Point mutations in a minibinder against a DUF3310 domain-containing protein

The target is a DUF3310 domain-containing protein from Mycobacteriales, possibly a single domain of it: MTEQVRPDYYRFPSGVEVIDISEWLTGNGAQVVQYVARATRTDGVVKGDPLGDLRKASLLLYREIVRLEREGDDK

The starting design is a minibinder of 78 residues: SDEERVRRGVAAAKRLLRRQGVPVDPEVVREMRELVRAVLEGRMTADEASDAFDEAFPNNDYLATLEQALYQAIEAAQ

Structure prediction before any mutation:
Amino acid sequence: MTEQVRPDYYRFPSGVEVIDISEWLTGNGAQVVQYVARATRTDGVVKGDPLGDLRKASLLLYREIVRLEREGDDK
Amino acid sequence: SDEERVRRGVAAAKRLLRRQGVPVDPEVVREMRELVRAVLEGRMTADEASDAFDEAFPNNDYLATLEQALYQAIEAAQ
């Protein structure tokens, strides 16, 4: 049987893993979802520095906005 | 064989990175292959491999996504 490879802060009680969503996103979007998913748990699973994770997510969300704005401009 | 498993795992990770629009750098792929092999051979845990990966590419803009790609490779190789 294959053992669980990913850490518990990316796995949820339902059996869903964050990768099930983030694999369908852009690199920036995937990182936002991963940091938010581990930083805002309500089931008691804790990863180190939630506020730091949210600050990283904020920066990455801004990068994705800029990327989309650039694509929206006539190039 | 272990080599086939490593190849399968790395291919899965490359597919993930390409879907996400993340650059598939040959140096990143080479390191990923070595780490997957180390995990399969029992020389590292997946978490140790993730730490080594972070140390190898500390300035990469996609660090968290590359970590997930490494986990994908390990899972697919098993």

The site is largely helical. Binder helix 1 meets target Ile19 and the stretch from Ser22 to Gly27, while binder helix 4 runs from target Gln31, Gln34 and Tyr35 to the target loop bearing Val5, Arg6 and Pro7. All structures and effects on binding are computed, and none has been measured. Each variant carries one binder mutation and is compared with the current lead, initially the starting design.

(1) The predicted effect of aspartate in place of Gln68 on binding is negative. In helix 4, the glutamine hydrogen-bonds to target Arg6 and lies against target Ile19 and Gln34. The variant cannot be placed reliably on the target. Aspartate is probably too short to span these residues, and it brings a charge to a partly nonpolar surface.

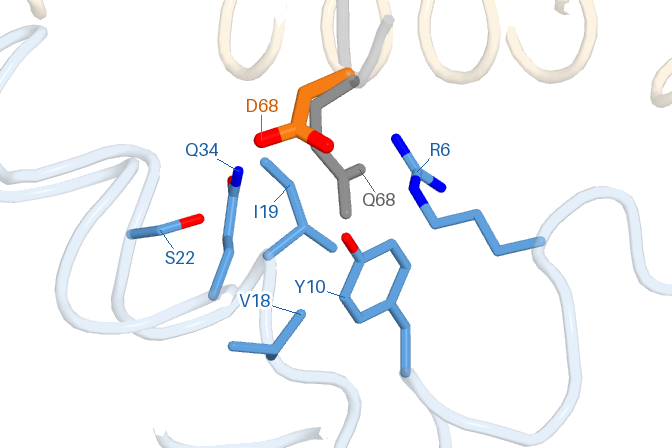
Aspartate (orange) in place of Gln68 (gray), overlaid on the lead's pose, with target residues including Arg6, Ile19 and Gln34 in blue. Here and below, any dashes link polar atoms that lie close in one sampled model; a bond that most other predictions lack is treated as absent in the text.

(2) With leucine in place of Arg19, the variant's predicted affinity for the target decreases. This helix 1 arginine forms a salt bridge with target Glu23, hydrogen-bonds to its backbone and rests on target Trp24. Leucine can supply neither polar interaction, which may explain the decline, although its own contacts are uncertain.

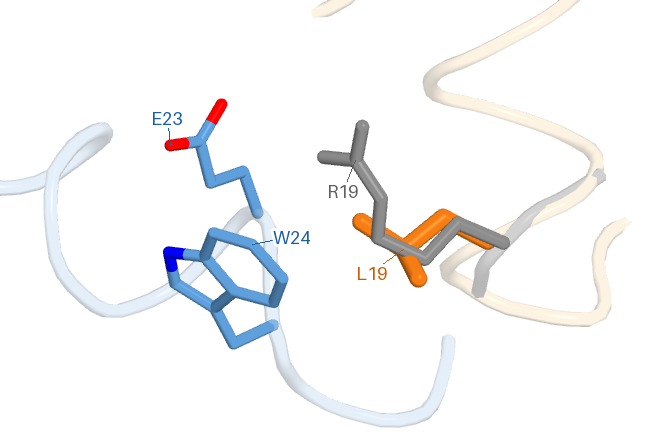
Leucine in place of Arg19, overlaid on the lead's pose, with target Glu23 and Trp24.

(3) Where serine stands in place of Ala64, the binder's modelled affinity climbs steeply. Near the start of helix 4, serine retains alanine's backbone hydrogen bond to target Gln31 and its packing against target Gln31 and Tyr35. It adds a hydrogen bond to target Gln34, and the backbone of binder Leu63 gains one to target Gln31. The small hydroxyl appears to find a polar partner without disturbing the fit. This variant becomes the current lead.

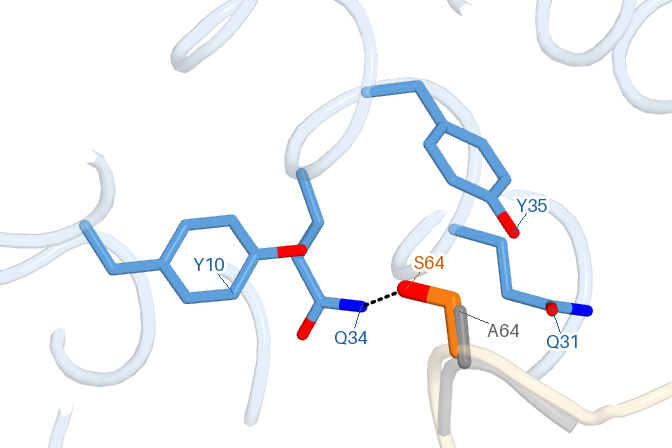
Serine in place of Ala64, with target Tyr10, Gln31, Gln34 and Tyr35.

(4) Introduced into this binder, asparagine in place of Gln20 is a large predicted setback for binding. From helix 1, the glutamine side chain hydrogen-bonds to the backbone of target Ser22, while its main chain pairs with that of target Gly27. No dependable binding mode emerges for the variant. Asparagine keeps the amide but is one methylene shorter, suggesting that reach matters.

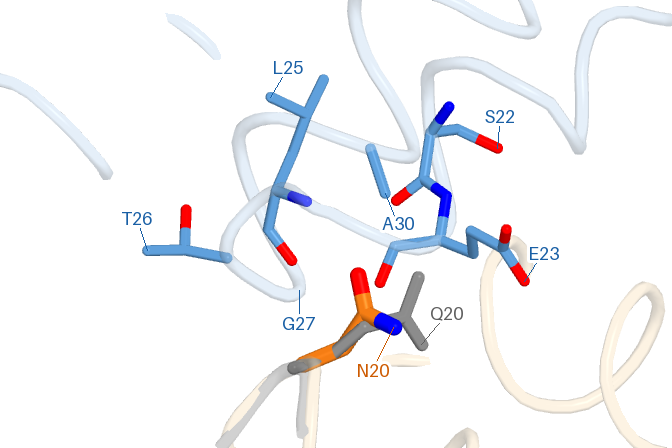
Asparagine in place of Gln20, overlaid on the lead's pose, with target Ser22, Thr26 and Gly27.

(5) The computed effect of valine in place of Gln20 on binding is strongly negative. Valine branches close to the main chain and has no polar group with which to replace glutamine's bond to target Ser22. That is a plausible cause, though the variant's position on the target is unresolved.

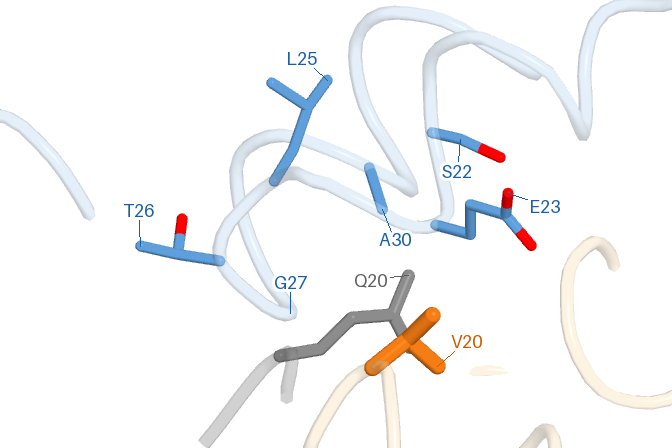
Valine in place of Gln20, with target Ser22, Leu25 and Gly27.

(6) With arginine in place of Gln78, the variant's expected affinity decreases. At the binder's C terminus, the old and new residues alike only graze target Glu3 and Val5, so the contacts do not explain the loss.

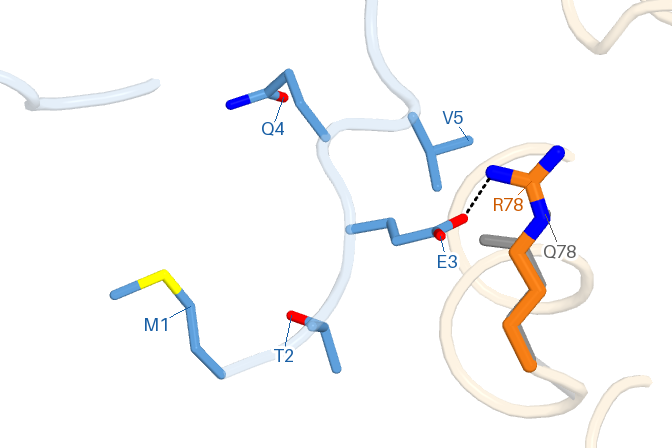
Arginine in place of Gln78, with target Met1 through Val5.

(7) Where leucine stands in place of Gln68, predicted affinity falls sharply. In the current lead, the glutamine bonds to target Arg6 and fits among target Tyr10, Ile19 and Gln34, whereas the variant has no well-defined placement. Although several of these neighbours are hydrophobic, leucine's forked side chain may be poorly shaped for the space between them.

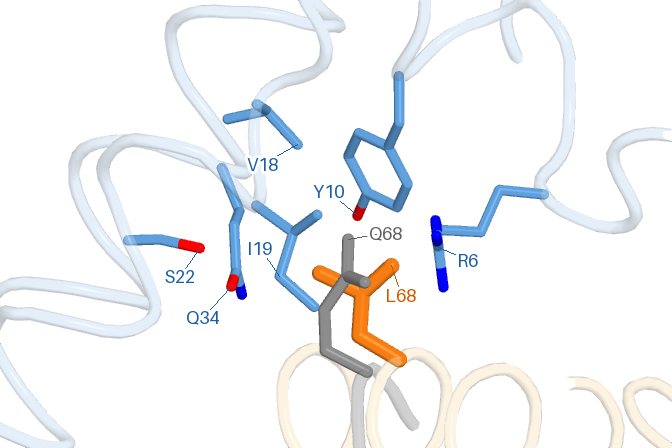
Leucine in place of Gln68, with target Arg6, Tyr10, Ile19 and Gln34.

(8) Introduced into helix 1, glutamine in place of Leu16 is a setback for modelled binding. Either side chain lies against target Glu23, but contacts shift elsewhere. Binder Gln20 gains a hydrogen bond to the backbone of target Leu25, while binder Gln72 loses its bond to target Arg6 and binder Glu75 loses contact with target Val5. The polar replacement may subtly alter how the binder sits.

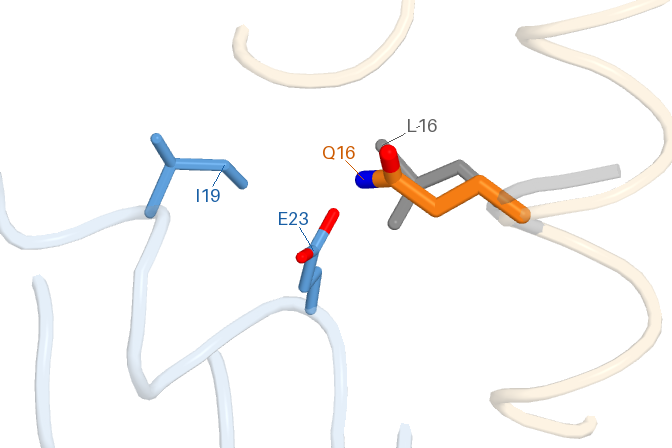
Glutamine in place of Leu16, with target Ile19 and Glu23.

(9) The predicted effect of methionine in place of Gln68 on binding is positive. Methionine keeps the contacts with target Tyr10, Ile19 and Gln34, and lies along target Arg6 instead of hydrogen-bonding to it. Binder Gln72 also gives up its bond to that arginine. Taken with aspartate and leucine, this suggests that a long, flexible side chain without an early branch matters more here than a hydrogen bond. The variant, which retains Ser64, becomes the current lead.

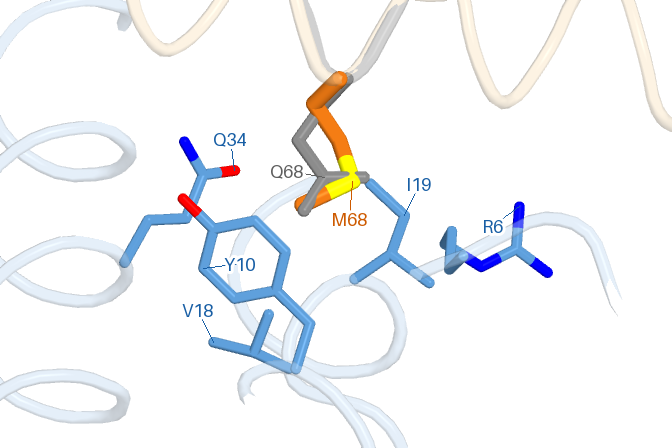
Methionine in place of Gln68, with target Arg6, Tyr10, Ile19 and Gln34.

(10) With serine in place of Gln20, the variant's computed affinity decreases greatly. Its bound arrangement is too uncertain to interpret. Serine can form hydrogen bonds, but its hydroxyl probably stops well short of the target Ser22 backbone that glutamine reaches.

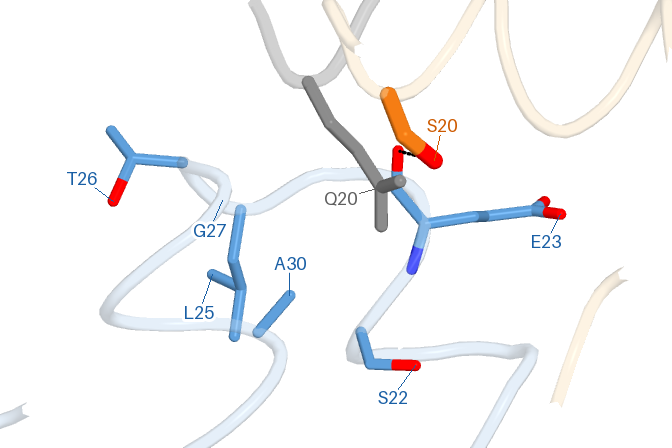
Serine in place of Gln20, with target Ser22, Thr26 and Gly27.

(11) Where arginine stands in place of Gln20, modelled affinity drops steeply. Glutamine's bonds to target Ser22 and Gly27 give way to a complex that cannot be predicted with confidence. Arginine has ample reach, but its bulky, charged tip may not fit so near the target's main chain.

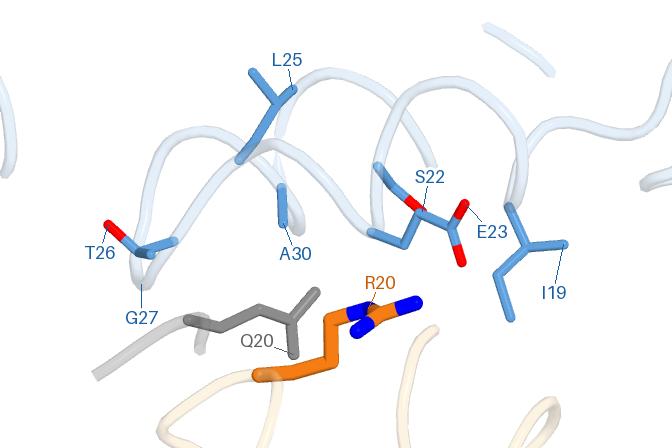
Arginine in place of Gln20, with target Ile19, Ser22, Glu23 and Gly27.

(12) Introduced at the C terminus, asparagine in place of Gln78 is a roughly neutral change for predicted binding. Glutamine brushes target Thr2, Glu3 and Val5, and asparagine only Val5. These glancing contacts seem to contribute little, and the current lead keeps Gln78.

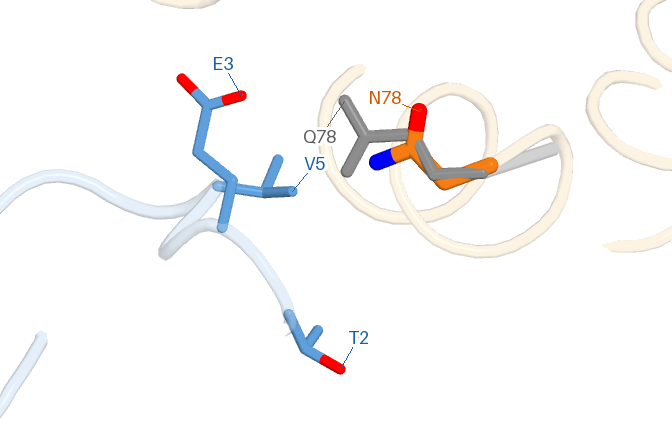
Asparagine in place of Gln78, with target Thr2, Glu3 and Val5.

(13) The expected effect of glutamate in place of Asp61 on binding is about neutral. In the loop before helix 4, the backbone hydrogen bond to target Gln31 survives, while aspartate's salt bridge with target Arg63 is lost. That ion pair appears dispensable, but the mutation is not carried forward.

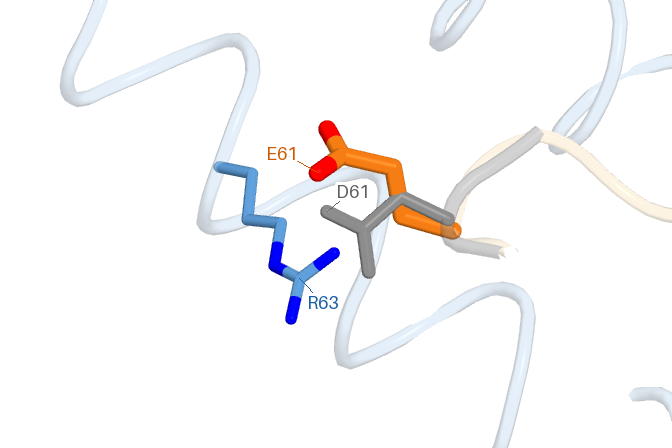
Glutamate in place of Asp61, with target Arg63.

(14) With glutamate in place of Thr65, the variant's predicted affinity decreases markedly. This helix 4 threonine sits against target Gly27 and Gln31, and the variant yields no trustworthy bound structure. Because glycine allows a close approach to the target backbone, there may be little room for a longer, charged side chain.

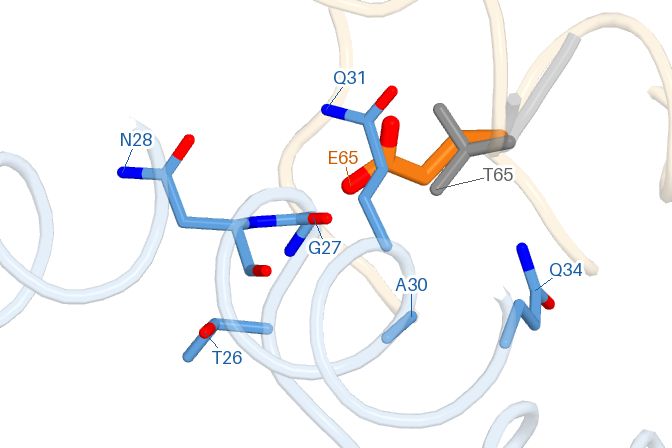
Glutamate in place of Thr65, overlaid on the lead's pose, with target Gly27, Ala30 and Gln31.

(15) Where glycine stands in place of Gln20, computed affinity falls far below that of the current lead. The main-chain bond to target Gly27 persists, but the bond to target Ser22 disappears, as does the backbone bond from binder Ser64 to target Gln34. A hydrogen bond from binder Arg19 to the target Glu23 backbone and a contact between binder Gln72 and target Ile19 appear but do not compensate. Main-chain pairing thus seems insufficient without the glutamine side chain.

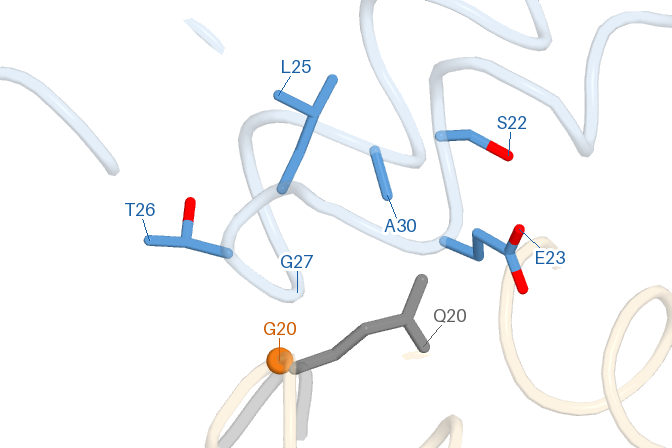
Glycine in place of Gln20, with target Ser22, Glu23 and Gly27.

(16) Introduced into this binder, asparagine in place of Thr65 is a predicted improvement for binding. It preserves threonine's packing against target Gly27 and Gln31, hydrogen-bonds to the backbone of the former, and bonds to the latter through both side chain and main chain. Binder Tyr62 loses contact with target Gly27. A short, neutral amide appears well matched to these nearby polar groups. The variant becomes the current lead, with Ser64 and Met68 retained.

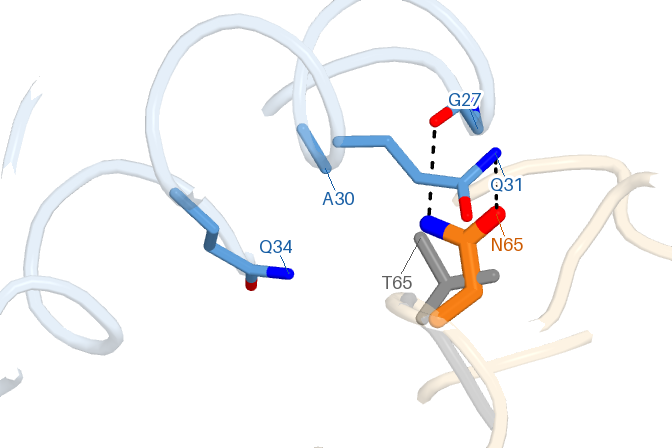
Asparagine in place of Thr65, with target Gly27, Ala30, Gln31 and Gln34.

(17) The modelled effect of glutamate in place of Tyr71 on binding is strongly negative. From helix 4, tyrosine covers target Val5, Arg6 and Pro7, whereas glutamate reaches only the proline. Binder Met68 also loses contact with target Arg6. Despite that arginine's positive charge, the loop seems better served by a broad aromatic ring than by a carboxylate.

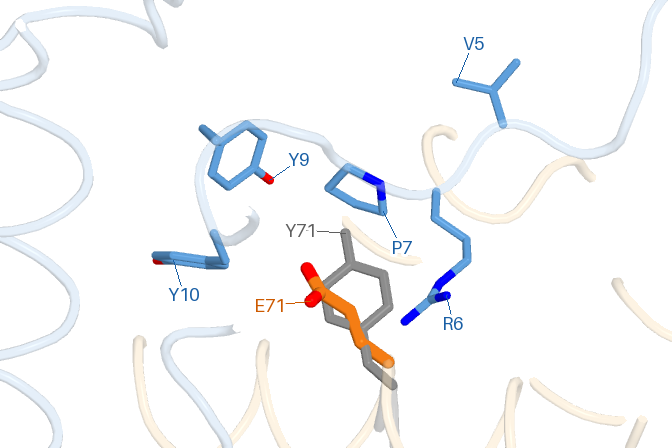
Glutamate in place of Tyr71, with target Val5, Arg6 and Pro7.

(18) With glutamine in place of Asn65, the variant's expected affinity decreases sharply. Glutamine still touches target Gln31 and finds a hydrogen bond to target Gln34, but forfeits asparagine's bonds to target Gly27 and Gln31. Binder Leu16 parts from target Ile19 and binder Ser64 loses its backbone bond to target Gln34, although binder Gln20 gains a bond to the target Leu25 backbone. As with glutamate here, the side chain is probably too long.

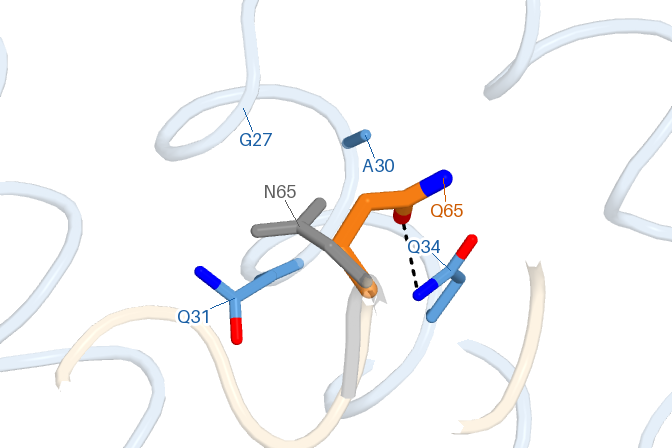
Glutamine in place of Asn65, with target Gly27, Gln31 and Gln34.

(19) Where isoleucine stands in place of Val22, the binder's predicted affinity declines. In the loop after helix 1, valine scarcely reaches target Gly27. Isoleucine makes fuller contact with that glycine, and binder Tyr62 returns to it, but binder Asn65 loses its backbone bond to target Gln31. The extra bulk may disturb the neighbouring hydrogen bonds, and Val22 is retained.

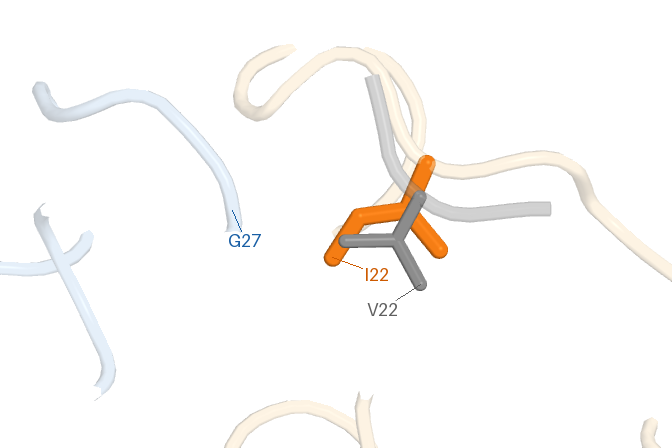
Isoleucine in place of Val22, with target Gly27.

The best design overall is variant 16, which combines Ser64, Asn65 and Met68. Its interface is modelled with confidence, and it is predicted to bind far better than the starting design. Its sequence is: SDEERVRRGVAAAKRLLRRQGVPVDPEVVREMRELVRAVLEGRMTADEASDAFDEAFPNNDYLSNLEMALYQAIEAAQ

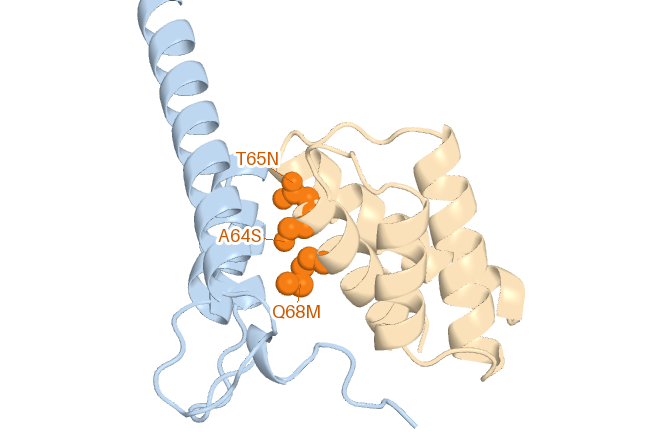
The final complex, with the target in pale blue, the binder in pale orange and side chains that differ from the start as orange spheres.

The predictions favor a binder whose side chains are closely matched to this site in length. In helix 1, they favor glutamine at position 20 to reach the backbone of target Ser22, supported by Leu16 against target Ile19 and Glu23 and by Arg19 against target Trp24. At the start of helix 4, they favor compact, neutral polar residues, Ser64 and Asn65, which between them hydrogen-bond to target Gly27, Gln31 and Gln34. Farther along, packing takes over, with a flexible methionine at 68 among target Arg6, Tyr10, Ile19 and Gln34, and an aromatic ring at 71 across the target's N-terminal loop.

The predictions disfavor every tested replacement of binder Gln20, the longer glutamate or glutamine at 65, aspartate or leucine at 68, and glutamate at 71. Glutamine at 16, leucine at 19, isoleucine at 22 and arginine at 78 also lower computed affinity, whereas conservative exchanges at 61 and 78 leave it about the same.